The binder covered a patch of CopZ, a copper chaperone from Flavobacteriaceae, where a helix, the edge of a β-sheet and the neighbouring loops meet. The starting design was a 93-residue minibinder. All structures and effects on binding described here were computed, not measured.

Target sequence: MKHRYQINGISCGGCVTRVKKTLEEHPNIENVEIFLQPVGATIVKMNKKLTVEELQGQLNELDGYTIAEIN

Starting design: SSMSAREQIEAMRRELERKAREYGQEEAAEKMLEVVEENPEALIEFFRELGFEDITPEEMANYAMSFLLNRGADAEEEELLEAFKEWVREVAQ

Here is the predicted structure of the unmutated complex.
């Protein structure tokens, strides 16, 4: 199942790589794709839906990133 | 639009080069552009077949840079264009 989020704090290619890898560490996340139009528009494919709070918890390992759901 | 496929891909090159400098992907972007420029009409027609009737050079560059940032390290140079097309099919749905 694909879910859409906005991730704020993306400013460089290295940021995309680190955020993508950090989120994909979760066993329920199959894949993360981070777009540049708009910057930080993100698709997360999940085996089991995680709450936005759980996703933010993963990103807290990296300073300066916030995530919000897009309906 | 009166722009030829070659002119559209030339404009895409300028946009993608700018983004590649911003996001540190200059080498990967150049490899992709070299393949795209071998047959400019193929990429334009690919987007049209997916329903992007009036995709702009900037929009194509945005898709390409997003692909490179998410998947570029995993693709062989010889397969970059096909990997990009497959990725676009996946994410545009």
């Amino acid at each position: 199942m694909k879910h859409r989020y906005q991730i704020n704090g993306i400013s460089c290619g290295g940021c995309v790589t680190r955020v993508k890898k950090t989120l994909e560490e979760h066993p329920n996340i199959e894949n993360v794709e981070i777009f540049l139009q708009p910057v930080g528009a993100t698709i997360v494919k999940m085996n089991k839906k995680l709450t936005v709070e759980e996703l933010q918890g993963q990103l807290n390992e990296l300073d300066g990133y916030t995530i919000a759901e897009i309906n | 639009s009166s722009m030829s496929a070659r002119e559209q891909i030339e404009a895409m090159r300028r946009e993608l080069e700018r983004k590649a400098r911003e996001y540190g992907q200059e080498e990967a972007a150049e490899k992709m552009l070299e393949v795209v420029e071998e047959n400019p009409e193929a990429l334009i027609e690919f987007f049209r077949e997916l329903g992007f009737e009036d995709i702009t050079p900037e929009e194509m560059a945005n898709y390409a840079m997003s692909f490179l940032l998410n998947r570029g390290a995993d693709a062989e140079e010889e397969e970059l264009l096909e990997a990009f097309k497959e990725w676009v099919r996946e994410v545009a749905q």

At the outset, binder helix 4 lay along target residues Glu33 to Gln37 and reached Gly13 and Val16 on the target helix. Binder helix 5 met target Lys2, Glu33 and Phe35, while Tyr23 of helix 1 touched target Cys12, Gly13 and Leu36. Each variant was made from the working design, the best one up to that point, and compared with it.

The pair p.Tyr23Phe and p.Asn70Asp was predicted to reduce affinity sharply. Binder Asn70 had lain against target Glu33 and Ile34, hydrogen-bonding to the Ile34 backbone, and the variant could not be placed reliably on CopZ. Aspartate lacks the amide's hydrogen-bond donor and would put a negative charge near Glu33, although the loss of the Tyr23 hydroxyl may also have mattered.

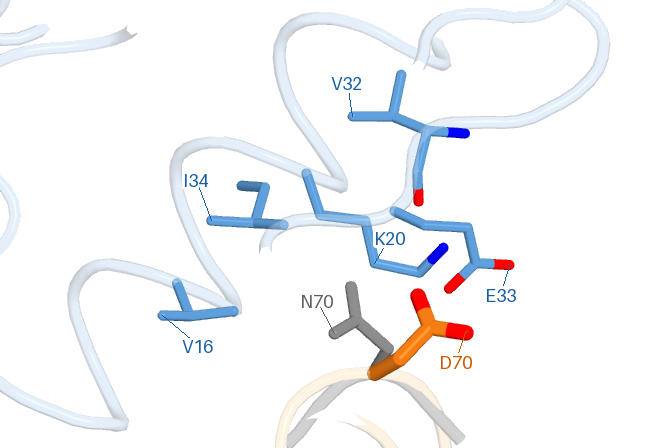
The p.Asn70Asp mutation, overlaid on the earlier pose near target Glu33 and Ile34, with the old side chain gray, the new one orange and target residues blue. Dashes in these pictures mark polar contacts in a single prediction; the text counts only contacts that most of the models share.

The p.Asn62Gln, p.Ser66Ala and p.Leu69Pro mutant was expected to bind far less avidly, and it had no dependable bound model. In helix 4, Asn62 had hydrogen-bonded to target Gln37, Ser66 to the target Leu36 backbone, and Leu69 had covered target Gly13, Val16 and Leu36. Alanine cannot make the serine's bond and proline disrupts helices, so either could have been responsible.

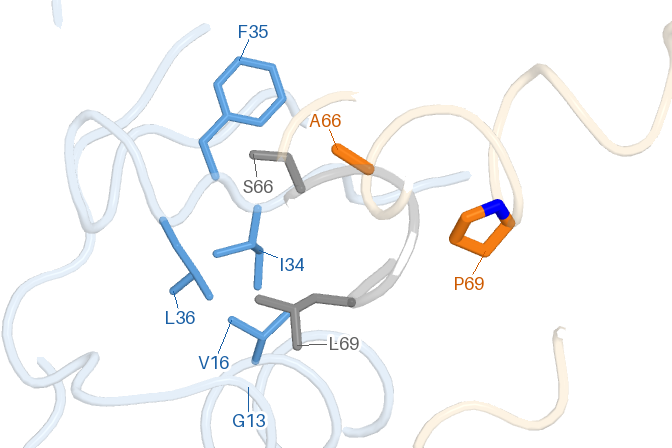
The p.Ser66Ala and p.Leu69Pro mutations with target Gly13, Val16, Ile34, Phe35 and Leu36.

For the p.Asn70Val and p.Val91Ala variant, computed binding was much weaker, with no credible placement. Valine at binder position 70 could not keep the hydrogen bond to target Ile34, and alanine in helix 5 offered less surface to target Phe35 than Val91 had. The two effects were not separated.

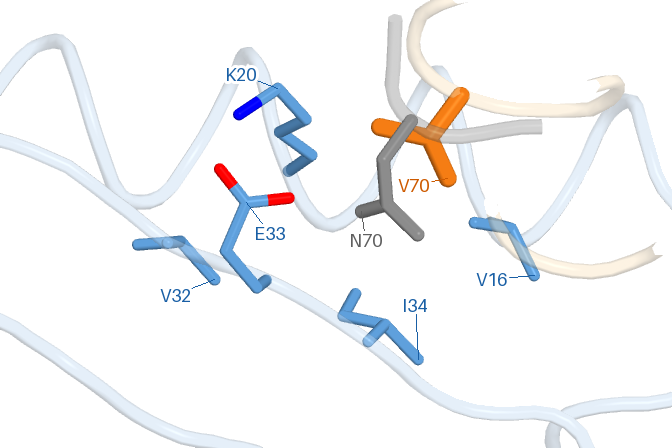
The p.Asn70Val mutation with target Val32, Glu33 and Ile34.

When p.Lys19Leu, p.Val36Ala and p.Ala64Phe were modelled together, they appeared to enhance binding, and this variant became the working design. These positions, in binder helices 1, 2 and 4, had no stable contact with CopZ before or after. Better packing within the binder was a possible reason, but the interface contacts gave no explanation.

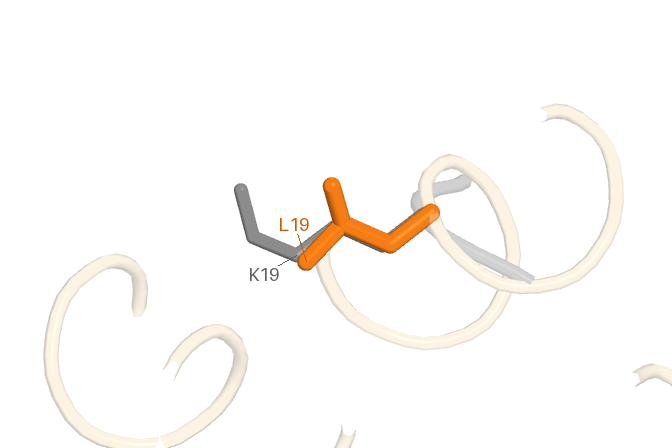
The p.Lys19Leu mutation, with no target residue near enough to draw.

On its own, p.Asn70Ile was expected to weaken the complex severely, and no reliable pose remained. Isoleucine is close to asparagine in size, but its side chain cannot hydrogen-bond to the target Ile34 backbone, and its β-branching suits a helix poorly. This suggested that the strand edge needed a polar partner, for which hydrophobic bulk was no substitute.

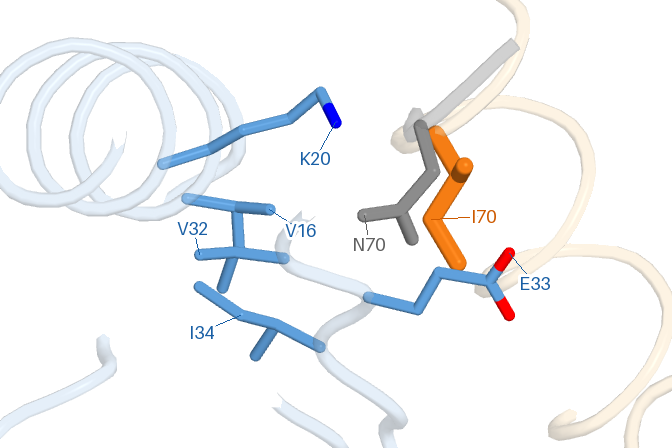
The p.Asn70Ile mutation with target Val16, Lys20, Glu33 and Ile34.

Together, p.Tyr23Leu, p.Leu69Phe and p.Arg71Met were predicted to lower affinity greatly, leaving the binding mode uncertain. They removed the binder ring beside target Cys12 and Gly13, put a larger side chain where Leu69 had met target Val16 and Leu36, and took away the charge for Arg71's salt bridge with target Glu33. Crowding at position 69 was one plausible cause among several.

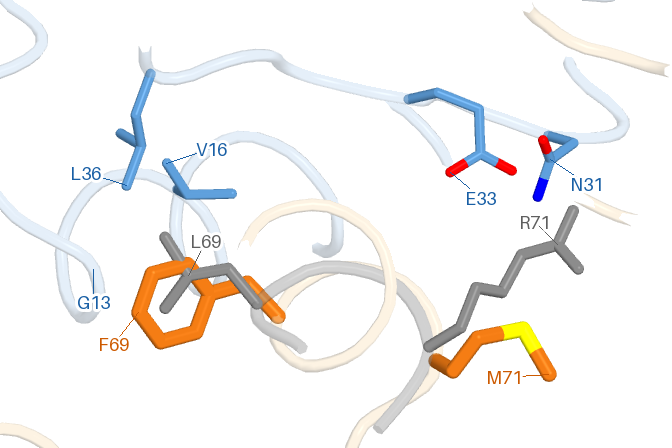
The p.Leu69Phe and p.Arg71Met mutations with target Gly13, Val16, Glu33 and Leu36.

The mutant carrying p.Glu59Asp, p.Asn70Thr and p.Glu90Gln was likewise expected to bind much less avidly, and could not be positioned with confidence. Binder Glu59 had rested on target Gln37, and Glu90 had bonded to target Lys2 through its backbone, which glutamine could in principle still do. Threonine is polar but short and β-branched, so it may have failed to reach the target Ile34 backbone as Asn70 had.

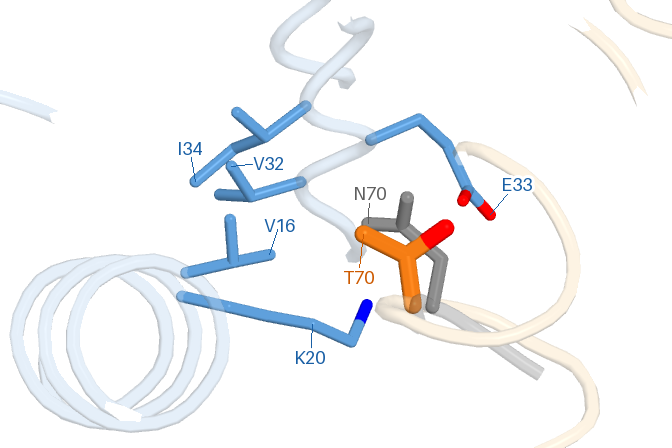
The p.Asn70Thr mutation, overlaid on the earlier pose beside target Val32, Glu33 and Ile34.

The variant with p.Leu19Lys, p.Gln25Met and p.Phe64Ala had weaker predicted binding than the working design. It reversed two earlier mutations and altered a binder loop, all at positions without lasting target contact on either side of the change. This was consistent with an indirect benefit from Leu19 or Phe64, though Met25 might itself have been harmful.

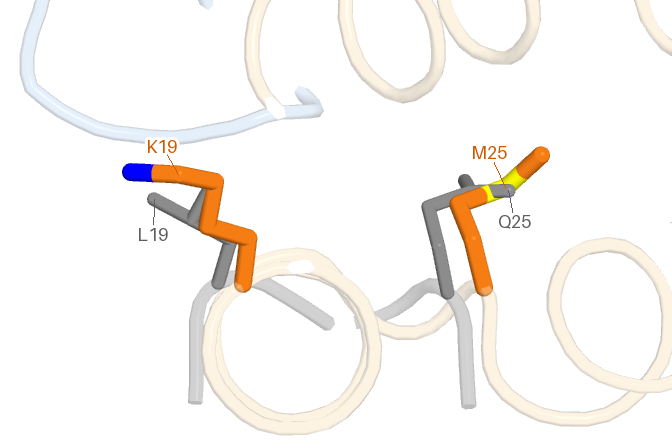
The p.Leu19Lys and p.Gln25Met mutations, with no target residue within drawing range.

Modelling p.Asn62Lys with p.Lys85Met indicated improved binding, and both were carried forward. Binder Asn62 had hydrogen-bonded to target Gln37, whereas Lys62 gave up that bond and lay across both Leu36 and Gln37, probably using its long aliphatic stem. Binder Tyr63 also gained contact with Gln37, and Arg71 lost its salt bridge to target Glu33. Position 85 in helix 5 stayed clear of CopZ, but its share of the gain was unknown.

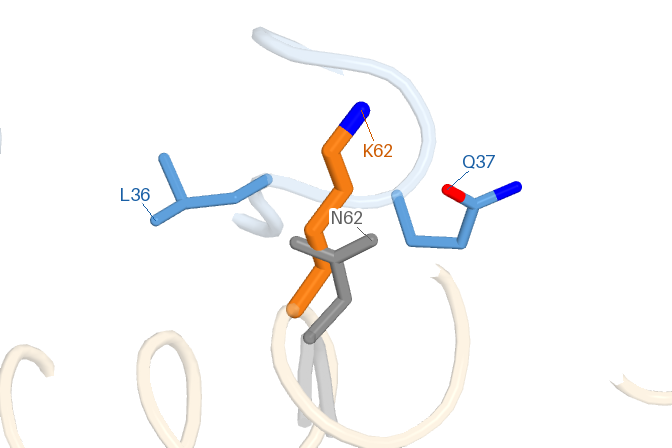
The p.Asn62Lys mutation with target Leu36 and Gln37.

The single mutation p.Gln93Asp was expected to weaken the complex. At the binder's C-terminus, the backbone of Gln93 had hydrogen-bonded to target Arg4, while Asp93 only grazed that residue. A negative charge might seem suited to arginine, but no salt bridge formed, and the terminus may have shifted enough to lose the original bond.

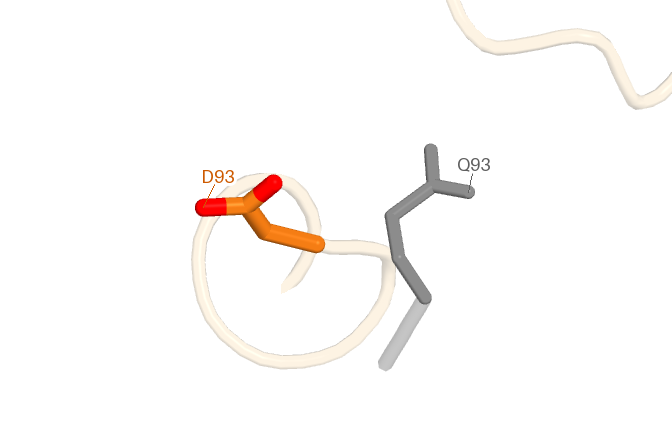
The p.Gln93Asp mutation, with the old binder overlaid on the new pose and no target residue close enough to show.

Compared with the working design, p.Ala92Leu was predicted to enhance affinity, and it was kept. This residue of binder helix 5 touched target Phe35 both before and after. Leucine presumably covered more of the aromatic ring than alanine's methyl group could, burying extra hydrophobic surface.

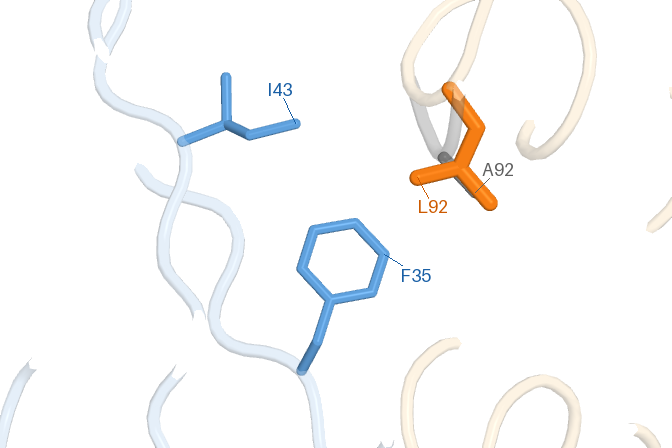
The p.Ala92Leu mutation with target Phe35 and Ile43.

The p.Tyr63Gln, p.Leu69Phe and p.Leu92Met mutant was expected to bind far less avidly, and gave no trustworthy arrangement. Binder Tyr63 had spanned target Phe35 and Gln37, Leu92 had met Phe35, and Leu69 had sat on target Gly13, Val16 and Leu36. The mutations probably disturbed both hydrophobic areas at once, so none could be singled out.

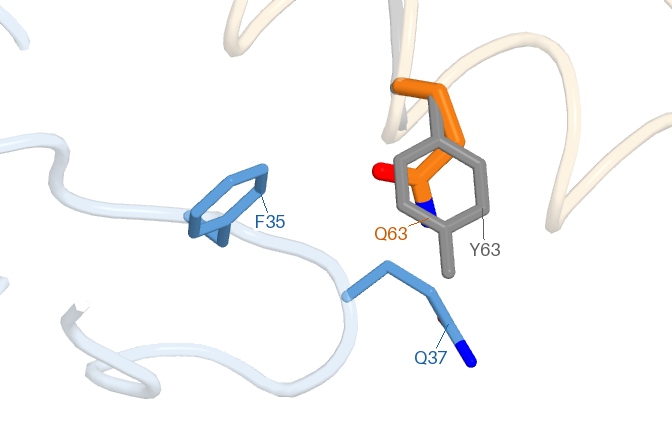
The p.Tyr63Gln mutation, overlaid on the earlier pose beside target Phe35 and Gln37.

With p.Tyr63Phe alone, computed binding was much weaker. Unlike the tyrosine, binder Phe63 kept no consistent contact with target Phe35 or Gln37. Binder Leu69 also left target Gly13, Val91 left Glu33 and Leu92 left Phe35, while the Val91 backbone gained a hydrogen bond to target Arg4. The hydroxyl apparently helped to seat the whole interface, though no hydrogen bond from it had been seen to explain how.

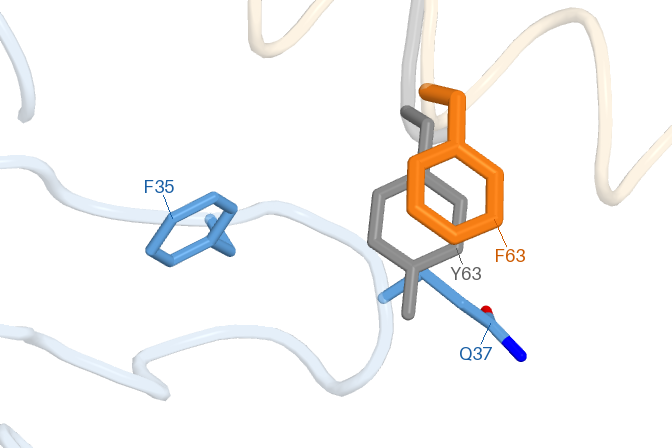
The p.Tyr63Phe mutation with target Phe35 and Gln37.

In the model, p.Met65Ala appeared to impair binding severely, and the complex lost any well-defined pose. Met65 in binder helix 4 had lain against target Leu36. Alanine favors helices, so the likelier cause was a gap left beside that hydrophobic loop residue.

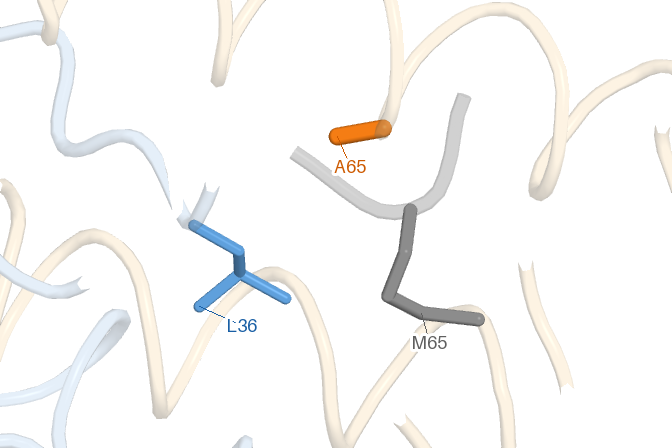
The p.Met65Ala mutation, overlaid on the earlier pose next to target Leu36.

The combination of p.Glu59Lys and p.Lys62Tyr was expected to weaken the complex greatly. Binder Lys59 only brushed target Gln37, where glutamate had rested, and Tyr62 kept Gln37 but lost target Leu36. Binder Tyr63 came away from target Phe35 and Gln37, and Tyr23 from Gly13, although the Leu69 backbone gained a hydrogen bond to target Thr17. The rigid ring or the charge reversal may have tilted helix 4.

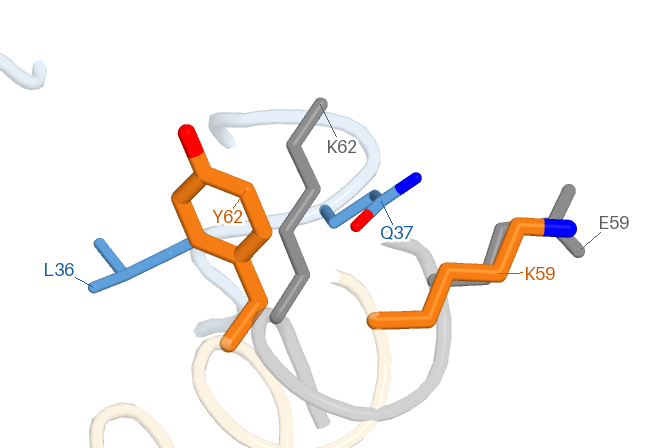
The p.Lys62Tyr and p.Glu59Lys mutations with target Leu36 and Gln37.

The mutations p.Glu59Asp, p.Lys62Gly and p.Leu69Ala were predicted to reduce affinity. Binder Asp59 no longer held target Gln37, Gly62 hardly reached it, and Tyr63 lost target Phe35 and Gln37. Binder Ala69 kept target Val16 and Leu36, lost Gly13 and made a backbone hydrogen bond to Thr17. Binder Tyr23 traded its packing against target Gly13 for a bond between their backbones and a contact with Ser11. The smaller side chains seemed to let the binder settle toward the target helix, without making up for the losses around Gln37.

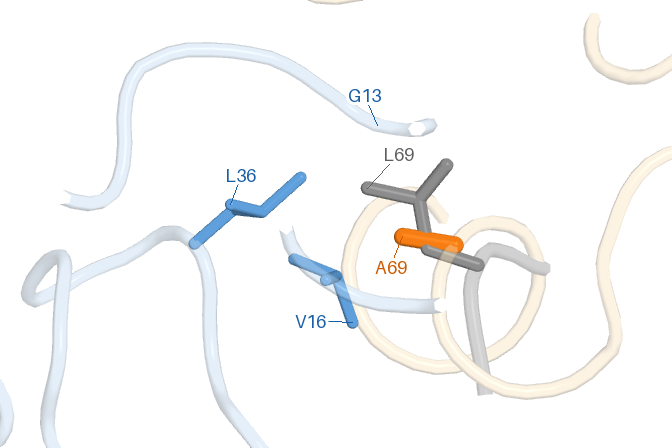
The p.Leu69Ala mutation with target Gly13, Val16 and Leu36.

The p.Glu59Asp and p.Arg71Trp mutant was expected to bind much less avidly, with no convincing bound model. Shortening binder Glu59 may have withdrawn it from target Gln37. Binder Arg71 no longer had a stable target contact to lose, but a bulky tryptophan next to Asn70 could have obstructed the interface.

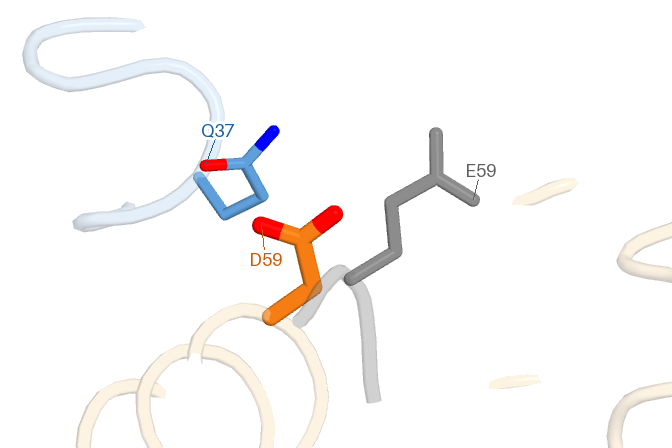
The p.Glu59Asp mutation with target Gln37.

The best design overall was the one obtained with p.Ala92Leu, which also carried p.Lys19Leu, p.Val36Ala, p.Asn62Lys, p.Ala64Phe and p.Lys85Met. It was predicted to bind far better than the starting design, and its interface was modelled with confidence.

Final design: SSMSAREQIEAMRRELERLAREYGQEEAAEKMLEVAEENPEALIEFFRELGFEDITPEEMAKYFMSFLLNRGADAEEEELLEAFMEWVREVLQ

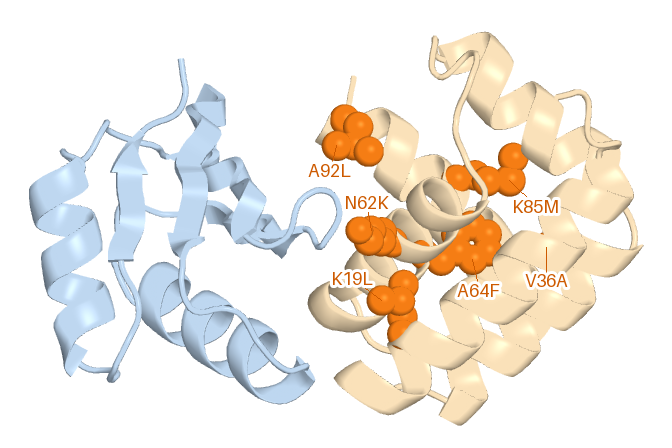
The final complex, with the target pale blue, the binder pale orange and the side chains that differ from the start as orange spheres.

Overall, the predictions favored hydrophobic cover for target Phe35 and Leu36, together with polar side chains that met the nearby target backbone. The clearest preferences, each supported by a single mutation, were for binder Asn70 at the target Ile34 backbone, Met65 against Leu36, Tyr63 with its hydroxyl across Phe35 and Gln37, and leucine over alanine at position 92 on Phe35. Glutamine was also preferred to aspartate at position 93.

Evidence from combined mutations was less direct. It favored long, flexible binder side chains at 59 and 62 beside target Gln37, serine at 66 for the Leu36 backbone, leucine at 69 over Gly13, Val16 and Leu36, tyrosine at 23 near Cys12, and valine at 91 on Phe35. Binder Trp87, which hydrogen-bonded to target Glu33 and touched Phe35, was never varied. The predictions argued against replacing Asn70 with acidic or β-branched residues, trimming the side chains around target Phe35 and Leu36, putting proline in helix 4, or adding aromatic bulk at binder positions 62, 69 or 71.